# Shaping a minibinder for a Helicobacter MnmC-like methyltransferase

The surface this binder covers combines helices bearing aromatic and aliphatic side chains with loops that offer charged groups and exposed backbone. It belongs to an MnmC-like methyltransferase domain-containing protein from Helicobacter. The 87-residue minibinder meets it with two helices and their connecting loop.

Target sequence: MDKKLLSKDGSYTYFSHLFGECYHSLKDGAYNETLHKYIYPPFYFCDFQNKPLRILDLCFGLGYNSSLAAKAYHDYPNSVCIIAPEIDRGVLEKISTLNCNFTKEQLHILAQEKPLWLAEQICLQVPFGDALEIIPGLERFDIIYLDAFSLKSTPQFWNKEFFALLYAILEERGIMMSYSTHAKIYENARESGFRVYKYKNHFCRKSSIFTKAISLTSPNLLEIF

Starting binder: NDNEEMLKNALEGMKLILKAIIEADKLPKKAKISLLEVLMKSQFEKIKELDPDLAKEVEKILNEFKETGSEEVLKEFYKKVEDYLNQ

Modelled complex:
């Protein structure tokens, strides 16, 4: 059984024996990592003009990105659709054991692959399967959380072919975030057409932001050429 | 002792969450309220078990923020947590 681990900010994570690493950094904590690296950047750098939003969460994992996104967009004046592919159905039992992010009734709905309404206008769907097979059939996204396990553990989610797919499914004014700052990942993203930024959030380790048409300017961003 | 250490750890975690919410310059007030409710739950339950009198103080401040969305209330909350940690 994977071991439950308590992080500094009071959030829990697991060590994944399947992938050989923790779902979330113990140094940064799952709450802080999720907030600063994934939830906050669209609020800082984008204006979606209250249109319907589509969010791709790669991947569902322990549900921190999707759960906290639903809270952050709770009062958004239009629909929010979160799609979070996940290959390992076993994450639902881990979440249930942690007793965090989702209730047991909500996890039951997700286990049936049914839409879960987290607010009146916010829907979460967790399609179980390989993200590489699921993503090509999906409509475009305004926001992508690229939160797969590391380049070493899951290289298929960091290669040039996958970045080309992500480029194709990101809306022109969309934004993608990732924890990774590896130079090879930046190279693959640039070759696919992304603008690439190293993001200094001052609360946890640096992360990355990727855009298509939008050029970002901030003292906390360094564009990578 | 173990109870003092556990209480300190809960307060340190709470301080980190408060900082994350306070520094979220572009988040709407209602988003901050909604996030804080979820993010504080684990640490608040630990404080409630370990120091019920402190938990009453914390609950009062959380409710004041929920009603007002006041940034000043959040900053006062952060300062209060810091003061407890430094005593």
């Amino acid at each position: 059984m994977d071991k439950k681990l308590l992080s500094k900010d009071g959030s829990y994570t697991y060590f994944s024996h399947l992938f050989g690493e923790c779902y979330h950094s113990l140094k940064d904590g799952a709450y802080n990592e999720t907030l600063h690296k994934y939830i906050y950047p669209p609020f800082y750098f984008c204006d979606f003009q209250n249109k319907p939003l589509r969010i791709l969460d790669l991947c569902f994992g322990l549900g921190y990105n999707s759960s906290l996104a639903a809270k952050a967009y709770h009062d958004y004046p239009n629909s929010v659709c979160i799609i979070a592919p996940e290959i390992d159905r076993g994450v639902l039992e881990k979440i249930s054991t942690l007793n965090c992010n989702f209730t047991k009734e909500q996890l039951h709905i997700l286990a049936q692959e049914k839409p879960l309404w987290l607010a009146e206008q916010i829907c979460l769907q967790v399609p179980f399967g390989d993200a590489l097979e699921i993503i090509p059939g999906l409509e475009r996204f305004d926001i992508i959380y690229l939160d797969a396990f590391s380049l070493k553990s899951t290289p298929q989610f960091w290669n040039k072919e996958f970045f080309a797919l992500l480029y194709a499914i990101l809306e022109e004014r969309g934004i993608m975030m990732s924890y990774s700052t590896h130079a090879k990942i930046y190279e693959n993203a640039r070759e696919s057409g992304f603008r690439v930024y190293k993001y200094k959030n001052h609360f946890c380790r640096k992360s990355s932001i990727f855009t298509k048409a939008i050029s970002l300017t901030s003292p906390n961003l360094l564009e990578i050429f | 002792n173990d109870n003092e250490e556990m209480l300190k750890n809960a307060l340190e975690g709470m301080k980190l969450i408060l900082k994350a919410i306070i520094e979220a310059d572009k988040l709407p007030k209602k988003a901050k309220i909604s996030l804080l409710e979820v993010l504080m739950k684990s640490q608040f339950e630990k404080i409630k078990e370990l120091d019920p009198d402190l938990a009453k103080e914390v609950e009062k401040i959380l409710n004041e923020f929920k009603e007002t969305g006041s940034e000043e209330v959040l900053k006062e909350f952060y300062k209060k947590v810091e003061d407890y940690l430094n005593q």

Every structure and binding outcome here comes from computation, not from experiment. Each variant makes substitutions in the best design so far and is compared with it.

## 1. What does L35V do?

Prediction: Binding is much weaker, so the starting design stays. Binder L35, in the second helix, rests against target L35, L68, K71 and A72. With valine, no reliable bound arrangement emerges. The shorter side chain probably cannot reach across this largely nonpolar patch.

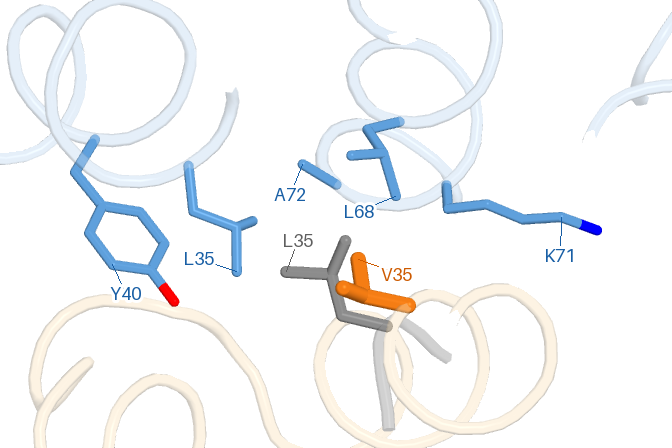
Binder L35V with target L35, L68, K71 and A72, showing the old side chain in gray, the new in orange and the target in blue. These views use one predicted model apiece and draw its polar contacts as dashes; only those that persist from model to model count as bonds in the text.

## 2. How do A24Q and Q43N fare together?

Prediction: The pair strengthens binding and is carried forward. In the binder's loop, Q24 keeps alanine's contact with target Y40 and adds a hydrogen bond to target Y44. In the second helix, N43 bonds to the backbone of target D9, which glutamine only grazed. Binder S42 also gains a bond to the target G10 backbone. Either substitution could be responsible.

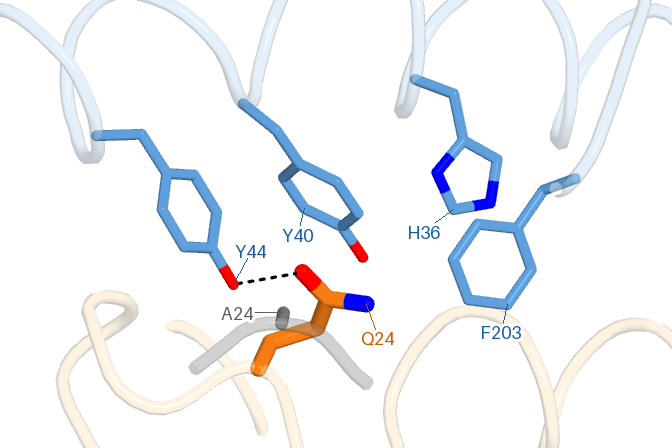
Binder A24Q with target H36, Y40, Y44 and F203.

## 3. What follows from A20S?

Prediction: Binding is stronger, and S20 is kept. Binder A20, in the first helix, hydrogen-bonds to target Y40 through its backbone. Serine bonds to both target H36 and Y40 and lies against F203. A small hydroxyl group seems well suited to these polar rings.

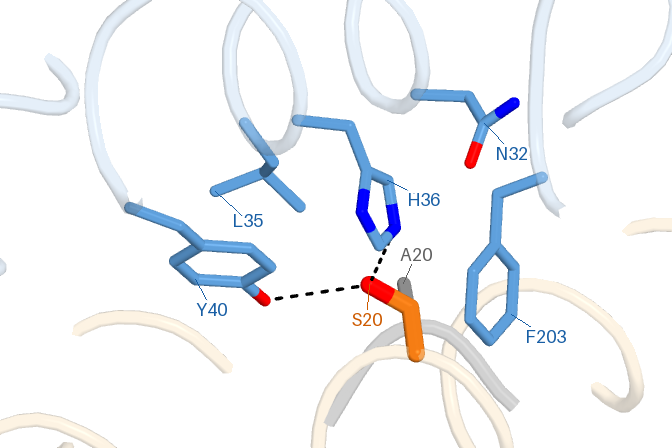
Binder A20S with target H36, Y40 and F203.

## 4. Does I17F change binding?

Prediction: Binding is about the same, so I17 remains. This first-helix isoleucine only skims target D9 and Y31, whereas phenylalanine presses against both and against N32. However, binder D25 loses its hydrogen bonds to target Y44, so gains and losses may cancel.

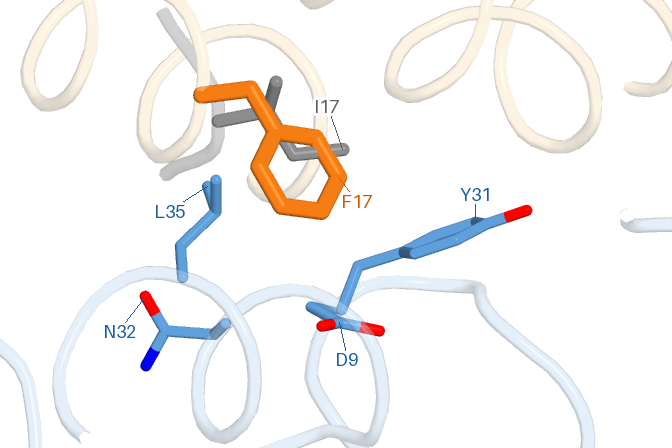
Binder I17F with target D9, Y31 and N32.

## 5. What happens with I17Q and K30Y?

Prediction: Binding weakens, and neither is kept. Binder Q17 stays as marginal as isoleucine. In the second helix, Y30 retains lysine's contact with target D75 and adds Y73, but binder K41 loses its bond to the target N99 backbone. Removing a positive charge beside target D75 may hurt, although this variant cannot separate the two substitutions.

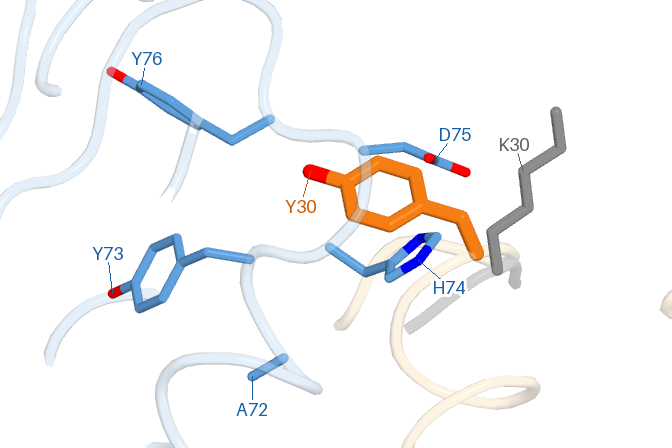
Binder K30Y with target Y73, H74 and D75.

## 6. How does A31F fare?

Prediction: This variant binds more weakly and is set aside. Binder A31, in the second helix, sits against target A72. Phenylalanine instead meets target F43, D75, Y76 and P77, with the binder docked differently. The ring probably lacks room in the original arrangement.

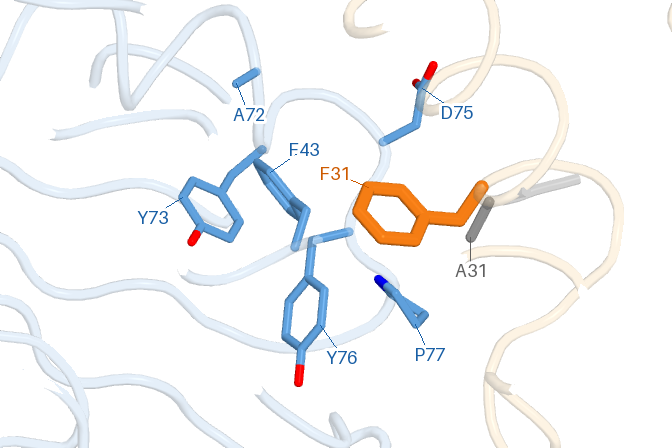
Binder A31F with target F43, A72, D75 and Y76, the old binder overlaid on the new pose.

## 7. What do L16D and S20Y do?

Prediction: Binding is far weaker, and both are dropped. In the first helix, binder L16 had touched target D9, N32 and F203, while S20 bonded to target H36 and Y40. The variant has no dependable placement. Aspartate may repel target D9, tyrosine may crowd serine's site, or both.

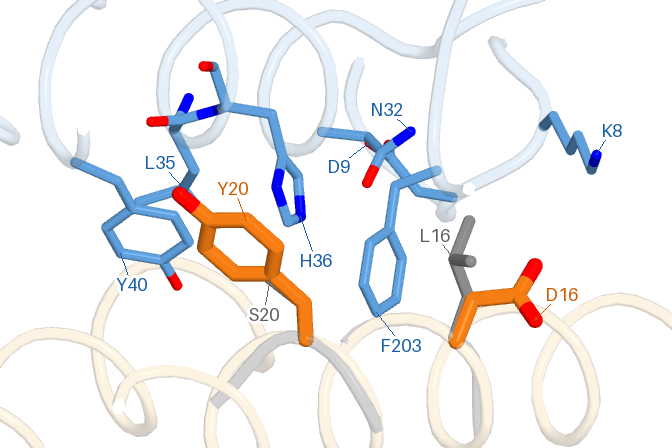
Binder S20Y and L16D, overlaid on the earlier design's pose, with target D9, H36, Y40 and F203.

## 8. What comes of pairing K30Y with L35Y?

Prediction: Much weaker binding results, so neither advances. Binder Y30 still touches target D75 and adds a hydrogen bond to H74. Binder Y35 keeps leucine's partners and bonds to the target L68 backbone. Elsewhere, bonds from binder S20 to target Y40 and from the binder D25 backbone to target Y44 disappear. Fitting the tyrosines may pull that region out of alignment.

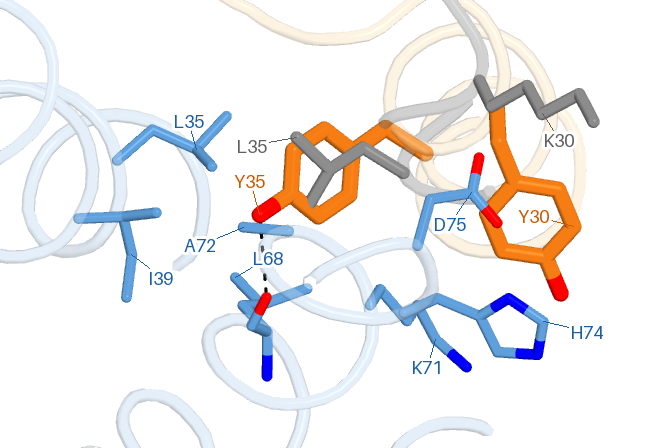
Binder L35Y and K30Y with target L35, L68, H74 and D75.

## 9. How do N9Q and S42N affect binding?

Prediction: Binding becomes stronger, and both are carried forward. Binder position 9, in the first helix, has no lasting target contact before or after. In the second helix, N42 preserves serine's bond to the target G10 backbone and adds one to target N99. This bridge between two target loops is a plausible cause, though S42N is not tested alone.

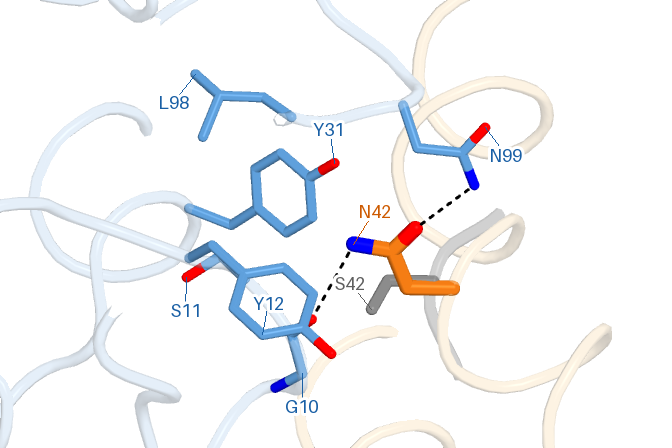
Binder S42N with target G10, S11 and N99.

## 10. What is the effect of Q24Y?

Prediction: Binding weakens sharply, so Q24 stays. Tyrosine lies against target Y40 and Y44 but lacks glutamine's hydrogen bond to Y44. Binder S20 and D25 also lose their bonds to target Y40 and Y44, respectively. Ring packing appears a poor exchange for this polar network.

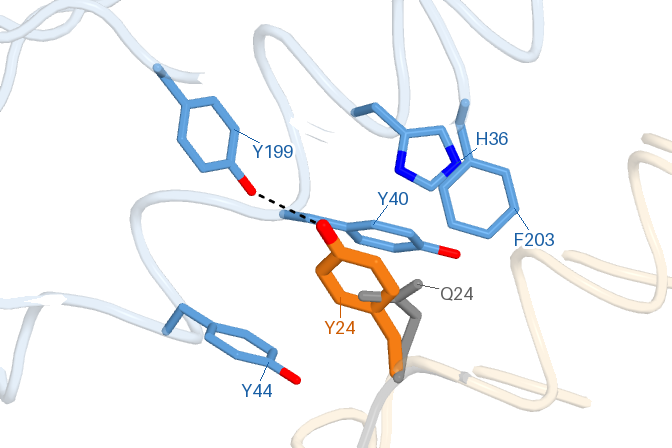
Binder Q24Y with target H36, Y40 and Y44.

## 11. Where do Q24D and A31T lead?

Prediction: The variant binds far more weakly and is discarded. Binder D24 still bonds to target Y44 but gives up contact with Y40. Binder T31 keeps alanine's contact with target A72, bonds to its backbone and reaches target F43. Again, binder S20 and D25 lose their bonds to the target tyrosines. The shorter, charged aspartate or the bulkier threonine could each be the disturbance.

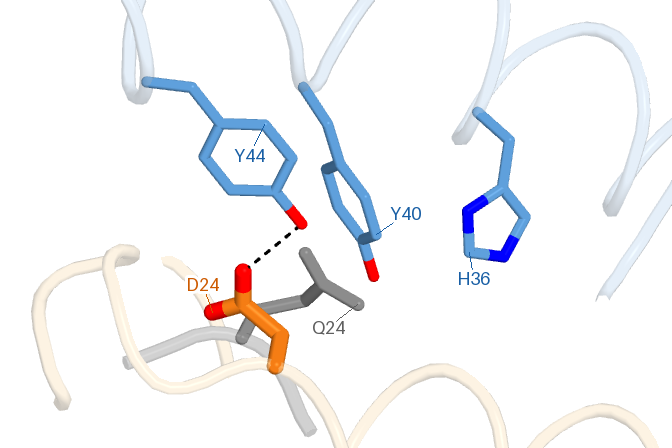
Binder Q24D with target H36, Y40 and Y44.

## 12. Do V38F and K46R alter binding?

Prediction: Binding is essentially unchanged, and neither second-helix substitution is kept. Binder V38 touches target K71, while phenylalanine also reaches S67, L68 and N101. Binder K46 only brushes target L6 and Y12, whereas arginine bonds to the target G10 backbone. The contacts do not explain the lack of gain.

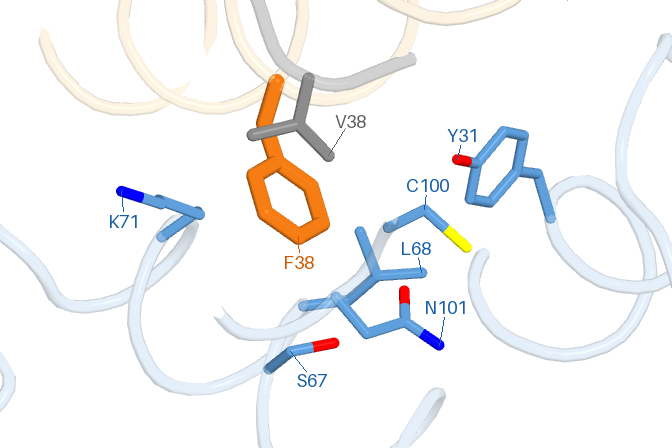
Binder V38F with target S67, L68, K71 and N101.

## 13. What does L35A do?

Prediction: Binding is much weaker, so leucine stays. With alanine in place of the side chain that spanned target L35, L68, K71 and A72, the binder cannot be placed reliably. As with valine, the likely problem is an underfilled patch.

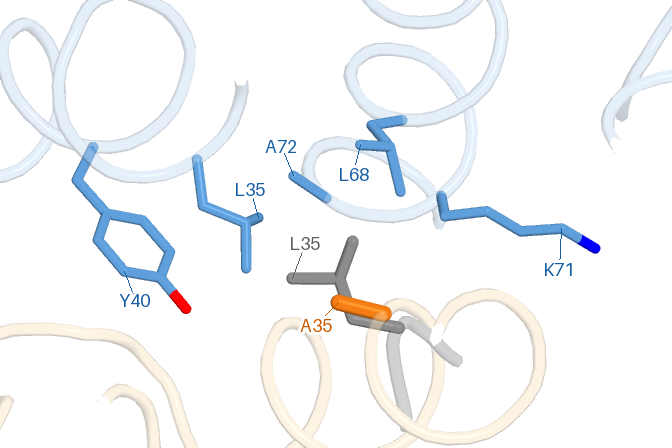
Binder L35A with target L35, L68, K71 and A72.

## 14. How does L35F compare?

Prediction: Binding holds about level, and leucine is retained. Phenylalanine keeps leucine's partners, adds target I39 and Y40, and bonds through its backbone to target Y31. Meanwhile, binder L39 loses touch with target Y31 and L35. The patch seems to accept a larger nonpolar group at some cost to neighbouring packing.

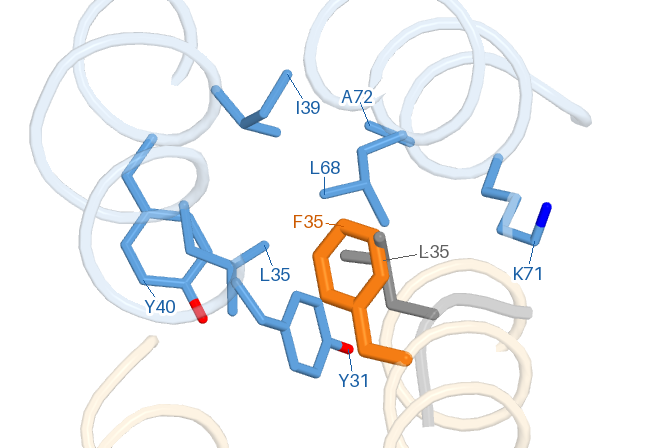
Binder L35F with target Y31, L35, I39, Y40 and L68.

## 15. What happens with L16A and S20N?

Prediction: Binding is weaker, and the pair is not adopted. Binder A16 gives up leucine's contacts with target K8 and D9. Binder N20 keeps serine's bonds to target H36 and Y40 and adds one to N32, but no longer touches target F203. Lost packing at either position may outweigh the added bond.

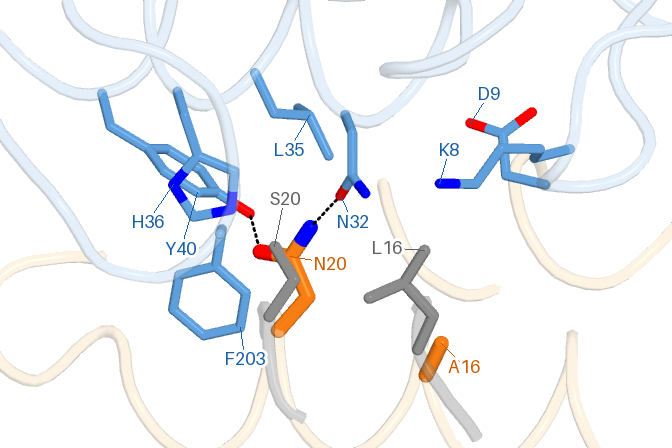
Binder S20N and L16A with target K8, D9, N32, H36 and Y40.

## The best design and what this target wants

Best overall sequence: NDNEEMLKQALEGMKLILKSIIEQDKLPKKAKISLLEVLMKNNFEKIKELDPDLAKEVEKILNEFKETGSEEVLKEFYKKVEDYLNQ

This design carries N9Q, A20S, A24Q, S42N and Q43N, and its predicted binding is much stronger than that of the starting binder.

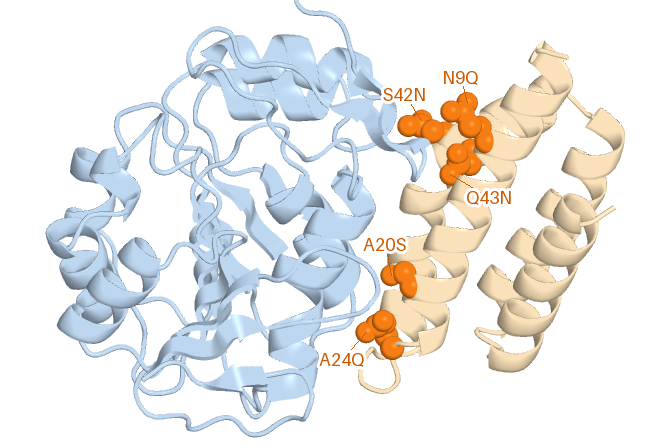
The whole final complex, with the target pale blue, the binder pale orange and side chains that differ from the start as orange spheres.

The predictions favor a sizeable nonpolar side chain at binder position 35, against target L35, L68, K71 and A72. Leucine and phenylalanine serve about equally, while valine and alanine appear too small. Nearby, binder position 31 fares better with alanine than with phenylalanine. Binder L16, L27 and L39 supply further packing, though none is tested alone.

Around this core, the predictions favor neutral hydrogen-bonding groups. Serine at binder position 20 engages target H36 and Y40, and glutamine at 24 joins binder D25 in holding target Y44. Asparagines at binder positions 42 and 43, each introduced as part of a pair, reach the target loops at G10, N99 and D9.

The changes to avoid are shrinking binder position 35, putting a large ring at 24 or 31, and disturbing the bonds to target Y40 and Y44. Variants that lose bonds to both tyrosines have far weaker predicted binding, even when they gain contacts elsewhere.